# Designing a minibinder for a patchwork of charges on a methyltransferase

How do you grip a surface that mixes acids, bases and small nonpolar patches? Covering a charged group strips away its water, a cost the binder must repay with a suitable partner, while the nonpolar spots next door call for a close fit. That is the problem facing an 88-residue minibinder at this site on a SAM-dependent methyltransferase from Bacillota. All structures and binding outcomes here come from computation, not measurement.

Target sequence: MLDVRLRTVLSLVEPCKVLADVGTDHGYLPLEALKSGICEHAFAADLNELPLKRAQDTFAQSDVKDRVVFIRCSGIRDIPDPIDAVVIAGMGAETVMQIVTEDLERFRSIPQIILQVNKDVESLRRFMVQRGFDIVDEAITYKRHYYVVVKFAPSASHPEYNPFQLKYGPILLSQKDPIFLNHLTSRLNHVLDLASRVSHENKREAFVLEADAIRNVLDKES

Starting binder: MDIETVRKAVIAFKKLIARVLSSKNGSPKQEKLVKLYKELLKEFKKAKNSDDPEGREKAAAKARIAYKKFIILFLIYEEEKEDDDDDN

Co-folded model of the target and the binder:
Amino acid sequence: MLDVRLRTVLSLVEPCKVLADVGTDHGYLPLEALKSGICEHAFAADLNELPLKRAQDTFAQSDVKDRVVFIRCSGIRDIPDPIDAVVIAGMGAETVMQIVTEDLERFRSIPQIILQVNKDVESLRRFMVQRGFDIVDEAITYKRHYYVVVKFAPSASHPEYNPFQLKYGPILLSQKDPIFLNHLTSRLNHVLDLASRVSHENKREAFVLEADAIRNVLDKES
Amino acid sequence: MDIETVRKAVIAFKKLIARVLSSKNGSPKQEKLVKLYKELLKEFKKAKNSDDPEGREKAAAKARIAYKKFIILFLIYEEEKEDDDDDN
Repeated sequence: MLDVRLRTVLSLVEPCKVLADVGTDHGYLPLEALKSGICEHAFAADLNELPLKRAQDTFAQSDVKDRVVFIRCSGIRDIPDPIDAVVIAGMGAETVMQIVTEDLERFRSIPQIILQVNKDVESLRRFMVQRGFDIVDEAITYKRHYYVVVKFAPSASHPEYNPFQLKYGPILLSQKDPIFLNHLTSRLNHVLDLASRVSHENKREAFVLEADAIRNVLDKES
Repeated sequence: MDIETVRKAVIAFKKLIARVLSSKNGSPKQEKLVKLYKELLKEFKKAKNSDDPEGREKAAAKARIAYKKFIILFLIYEEEKEDDDDDN
């Protein structure tokens, strides 16, 4: 059950004792984390009973079933401390931001926070940075759609990120993975098309500035 | 990822790479996993031995990339190995 999105999310998890998978639907991520030895113990959490039943069924024939605990709760609400890594994948950005807000102080004690949202990664990056988390790693993959995964860690500083970094990802911009460069090429073509069709000068100028910034990233790779 | 995190990652990989090496078939995926592990060790040693903070951060970044590639390929490799074991 190793889809490309799941492998990418898990690749951002560094070895730890306790991993929590929030919204664990079928339980594939914590299963693979335990089998690979990335974590020693896992919590598989979901708000709904049916996903947890599927996760239990997934674990039923595994040799790691003794190292998972299934919890029906919102976010991390009923997961006991300590949590060394939390994964929230496949959710909307607003839902993830609500989960973080509800238990913000506990999130500040979690060293690894790996988030994958279906849309509006920019708002998620801004939200987390404004609340004192650093962006410490990112990954991108493609299967019919681009999937961006962002890893956060608590920070004592006030991290400074410019709007371009929040939109495209400061780590993705520096690593320049080929999948990311293809994503930027598609975005460049779209932004140039928008610039050619808008009549409002301020909007056109903003698209041109964005296109120029994207082109600078792509040209340094050519 | 700081130097302590890279060190923990290297330590955690000992069992994983031993499982890869226990298969003596020399598959292309096995060879690539060994290469990625060696790259991780190389960047860890650079980071540990560097007096330069910028050099340490550059080595840590390369180690993070090698780690991510290793995990993705390892998960594919282990899934394929389990299918072969089921046939036996």

The binder works mostly through helix 3. Its Y67 and K68 form hydrogen bonds to the target backbone, and I71, I72, L75 and I76 cover the area around target R7 and S11. Salt bridges join binder K68 to target D137, E79 to target R7, and E82 to target K35. Each candidate adds mutations to the best binder so far, called the template.

## 1. What do R64→H and I76→D do?

They reduce predicted binding, and no reliable complex emerges. Both sit in helix 3, where R64 grazes target E14, V136 and D137, and I76 rests against target R7. Aspartate might seem a natural partner for arginine, but it gives up a nonpolar surface suited to arginine's hydrocarbon stem. Either mutation could be responsible.

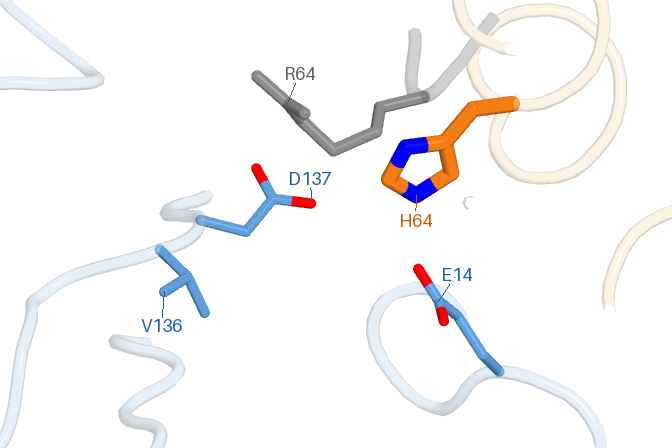
R64→H near target E14, V136 and D137, with the old side chain gray, the new one orange and target residues blue. Only one of the repeated predictions is pictured each time, with dashes for its possible hydrogen bonds; the text follows the consensus of the predictions, so the two can differ.

## 2. What comes of reversing charges with K32→E and E78→K?

Predicted binding improves. Binder position 32, in helix 2, has no lasting contact with the target in either form. On helix 3, E78 also lacks a partner, but K78 forms a salt bridge with target E32, despite the like charge of target K35 nearby. That bridge is the likeliest explanation, though it is not tested alone. Elsewhere, binder K8 takes over from A12 against target P15. This candidate becomes the template.

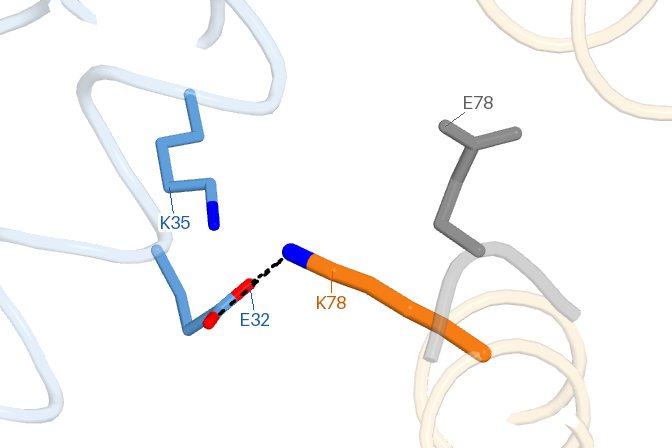
E78→K beside target E32 and K35.

## 3. How does the template respond to K8→H and K68→N?

Predicted binding falls sharply, leaving no trustworthy placement on the target. In the template, K8 on helix 1 touches target P15, while K68 lies along target S11 and L12 and pairs with target D137. Asparagine is shorter and neutral, so the loss of that salt bridge is a plausible cause, with H8 possibly contributing.

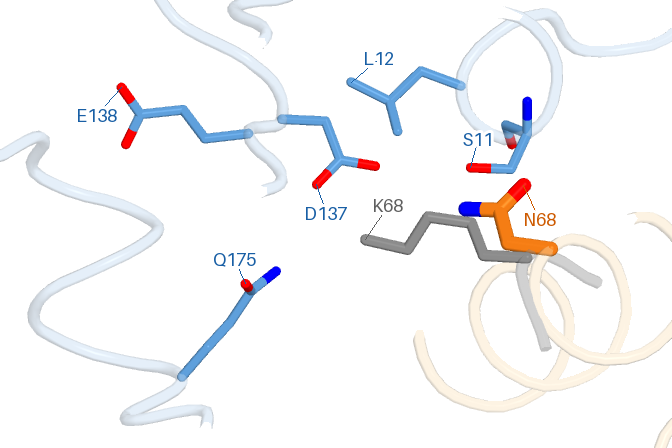
K68→N laid onto the earlier design's pose, with target S11, L12, D137, E138 and Q175.

## 4. What about A9→S and L75→D?

The result is a large reduction in predicted binding, with no dependable bound structure. Both mutations make a nonpolar contact residue polar: A9 on helix 1 meets target P15, and L75 on helix 3 sits against target R7 and E32. An aspartate there would probably lose water while facing another acid.

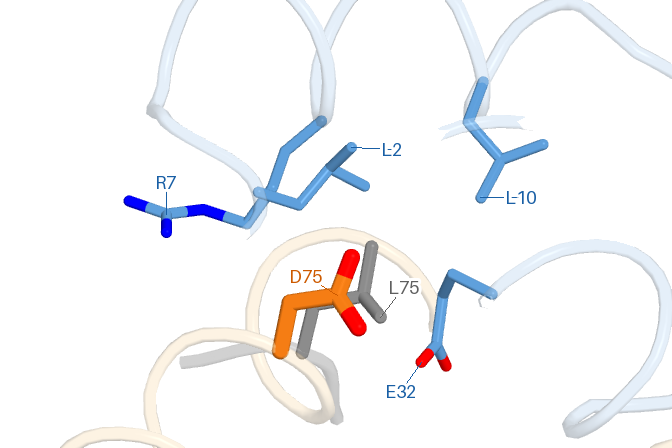
L75→D among target L2, R7, L10 and E32.

## 5. Does trimming with M1→A and L16→V matter?

Yes, predicted binding is reduced. Binder M1, at the chain's start, leans on target E14, and L16 in helix 1 leans on target S36. Neither smaller replacement keeps a steady contact, which suggests that reach matters here. Binder K68 gains hydrogen bonds to target Q175 and the E138 backbone, apparently without making up the difference.

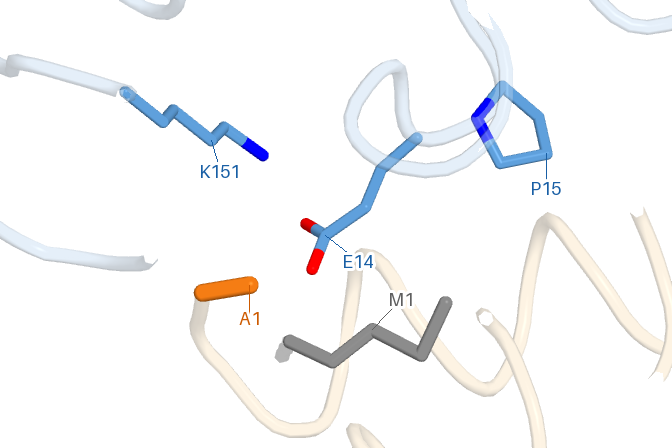
Binder M1→A near target E14, P15 and K151.

## 6. Where do R19→L and Y67→F lead?

To much lower predicted binding, and a complex too uncertain to interpret. In the template, R19 on helix 1 only brushes target K35. Y67 lays its ring against target V13, E14 and P15 and hydrogen-bonds to the V13 backbone. Phenylalanine lacks the hydroxyl for that bond, and leucine removes a positive charge, but this candidate cannot separate the two effects.

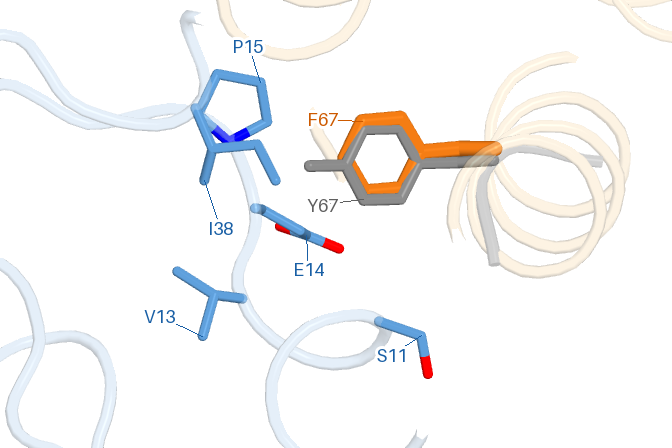
Y67→F with target S11, V13, E14, P15 and I38.

## 7. How do K8→V and I76→W fare?

Predicted binding is greatly reduced, and the binder finds no convincing position. The original side chains touch target P15 and R7, respectively. Valine may be too short to stand in for lysine, or tryptophan's broad ring may fit poorly where isoleucine sits.

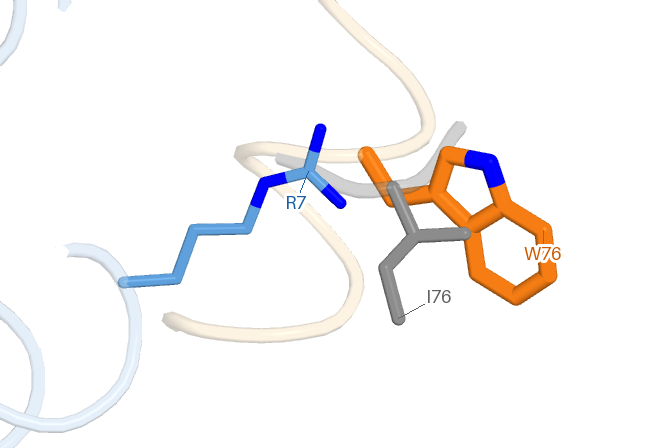
I76→W next to target R7.

## 8. What is the effect of A9→M and R64→N?

This pair lowers predicted binding. M9 keeps alanine's contact with target P15 and extends to target E14. N64 trades arginine's salt bridge with target E14 for a hydrogen bond to target D137, and binder Y67 also loses touch with E14. The lost charge pair may be worth more than the added contacts.

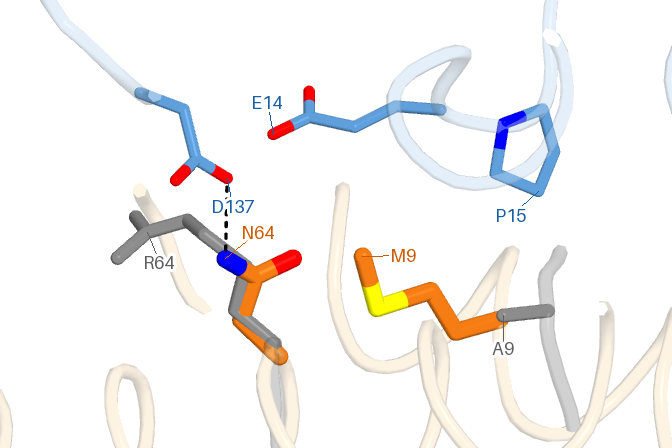
R64→N and A9→M with target E14, P15 and D137.

## 9. What happens with the acidic pair M1→E and K78→D?

Predicted binding drops steeply, and no credible complex remains. Binder M1 touches target E14 in the template, and K78 bridges to target E32, so each mutation would put an acid beside an acid. Repulsion is a reasonable inference, consistent with the gain when position 78 turns positive in candidate 2.

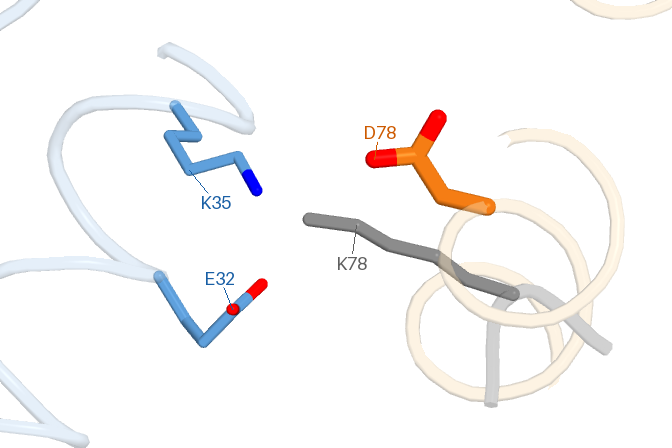
K78→D beside target E32 and K35.

## 10. Do I72→V and E79→Y shift the balance?

They do, toward reduced predicted binding. On helix 3, V72 only skims target S11, which isoleucine covers. Y79 spreads over target M1, L2 and R7 and hydrogen-bonds to target E32, but gives up the salt bridge to R7. Binder I76 loses its contact with that arginine too. A wider footprint at position 79 does not seem to repay these losses.

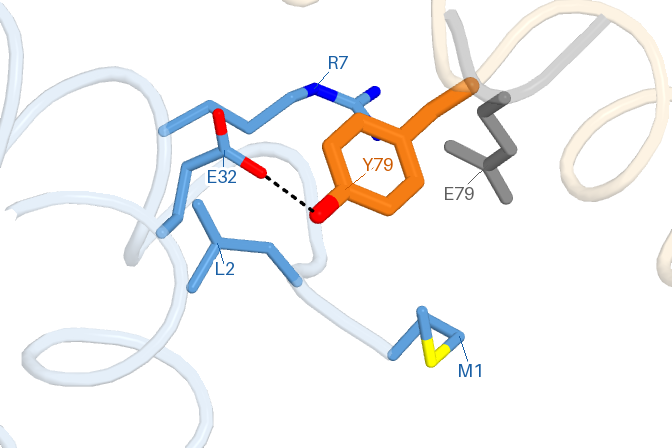
E79→Y among target M1, L2, R7 and E32.

## 11. What follows from F74→Y and E79→D?

A large improvement in predicted binding. Position 74 on helix 3 hardly reaches target S36 with either ring. D79 keeps the salt bridge to target R7 and adds a contact with target M1. The shorter acid may hold that charge pair with less flexibility, but such modest contact changes do not fully explain the gain. Both mutations enter the template.

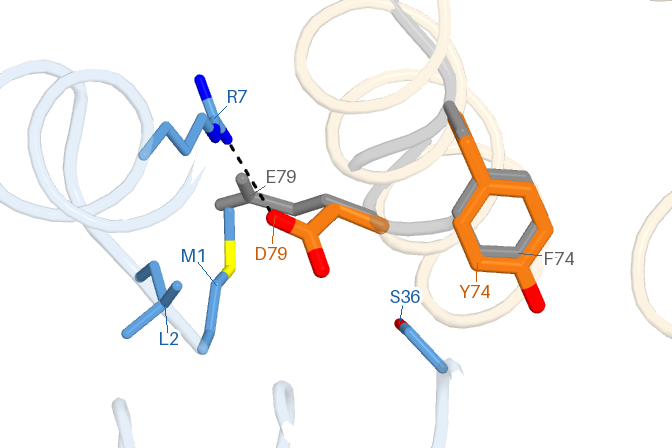
E79→D and F74→Y with target M1, L2, R7 and S36.

## 12. How does helix 3 take Y67→P and I71→L?

Predicted binding is strongly reduced, with no reliable docking. Proline removes the ring and hydroxyl that engage the target loop from V13 to P15, and it tends to disrupt helices. That makes it the main suspect, although leucine could also disturb the fit of I71 against target S11 and I38.

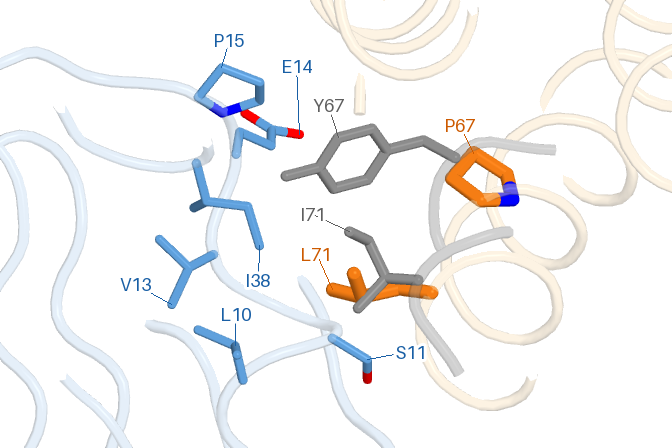
I71→L and Y67→P with target L10, S11, V13, E14, P15 and I38.

## 13. What do L16→I and L75→G bring?

They bring a reduction in predicted binding. I16 still meets target S36, but G75 retains only a faint touch on target R7, where leucine contacts target L2, R7 and E32. Binder I76 also slips off R7. Glycine probably leaves a gap and loosens the helix. Together with candidate 4, this points to a need for nonpolar bulk at position 75.

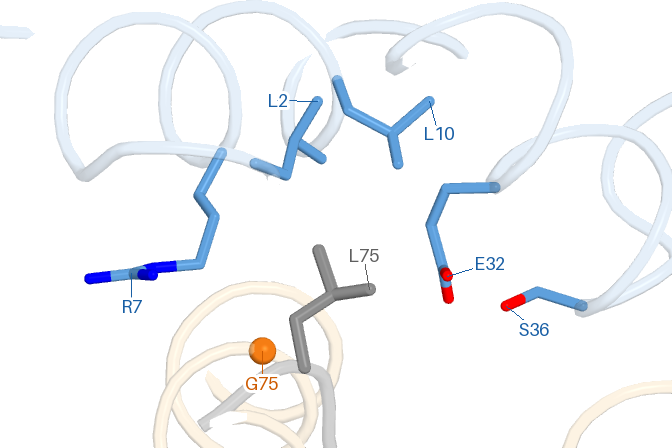
L75→G among target L2, R7, L10, E32 and S36.

## 14. What if Y67→F comes with K78→R?

Predicted binding is essentially unchanged, so the template stays. R78 preserves the salt bridge to target E32. F67 loses the backbone hydrogen bond but sits against target V13, P15 and I38. The hydroxyl therefore looks dispensable here. This casts suspicion on R19→L in candidate 6, though the template differs and R78 could be offsetting a loss.

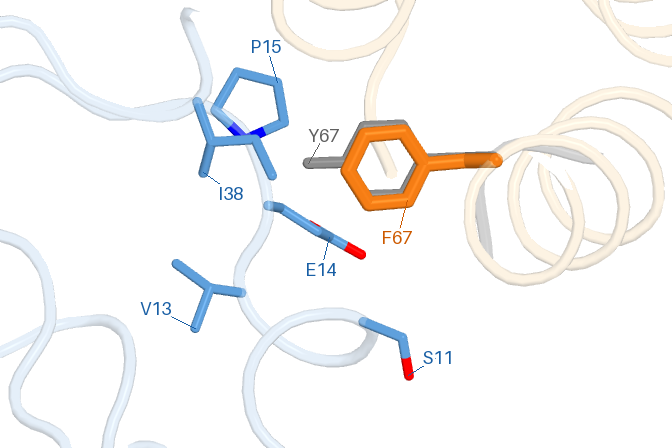
Y67→F alongside target S11, V13, E14, P15 and I38.

## 15. What do the larger side chains of A12→L and K68→R change?

Predicted binding is improved. On helix 1, A12 scarcely reaches the target, whereas binder L12 settles against target G37 and I38. R68 keeps the salt bridge to target D137, touches target A139, and hydrogen-bonds to target Q175 and the E138 backbone. Arginine's branched tip can serve several partners at once, and leucine appears to fill spare room, so either may help. Both are kept.

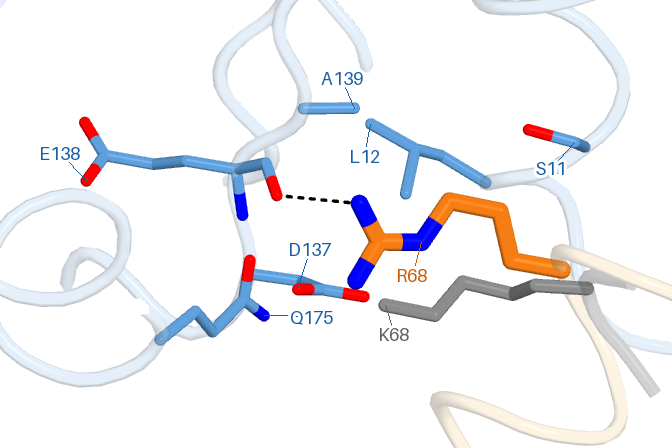
K68→R with target S11, L12, D137, E138, A139 and Q175.

## What this target wants

Candidate 15 is the best design overall, with predicted binding far above the start and a confidently modelled interface. It carries A12→L, K32→E, K68→R, F74→Y, E78→K and E79→D.

Final binder: MDIETVRKAVILFKKLIARVLSSKNGSPKQEELVKLYKELLKEFKKAKNSDDPEGREKAAAKARIAYRKFIILYLIYKDEKEDDDDDN

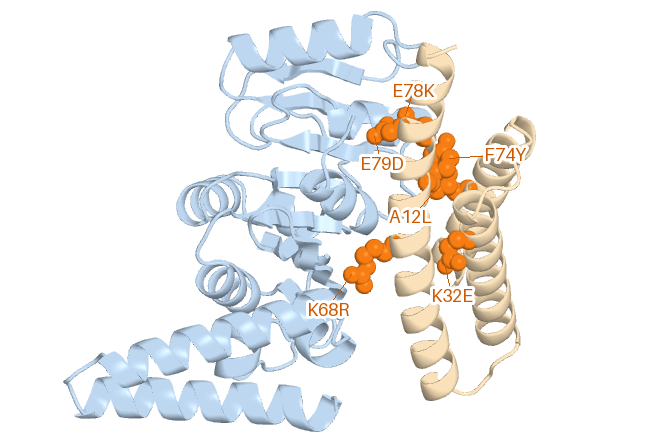
The final complex, with the target pale blue, the binder pale orange and side chains that differ from the start as orange spheres.

The predictions favor a helix 3 with a nonpolar middle and matched charges on either side. The middle has an aromatic ring at 67 against target P15, and aliphatic side chains at 71, 72, 75 and 76. The charges are long basic residues at 64 and 68 near target D137, lysine or arginine at 78 for target E32, and an acid at 79 for target R7, aspartate in the best design. Around this core, they favor enough reach at binder positions 1, 8, 12 and 16 to meet the target.

Because the mutations come in pairs, each preference is an inference. Still, the predictions argue against acids at 75, 76 or 78, against proline or glycine in the contact helix, and against trading the salt bridges at 64, 68 and 79 for neutral contacts.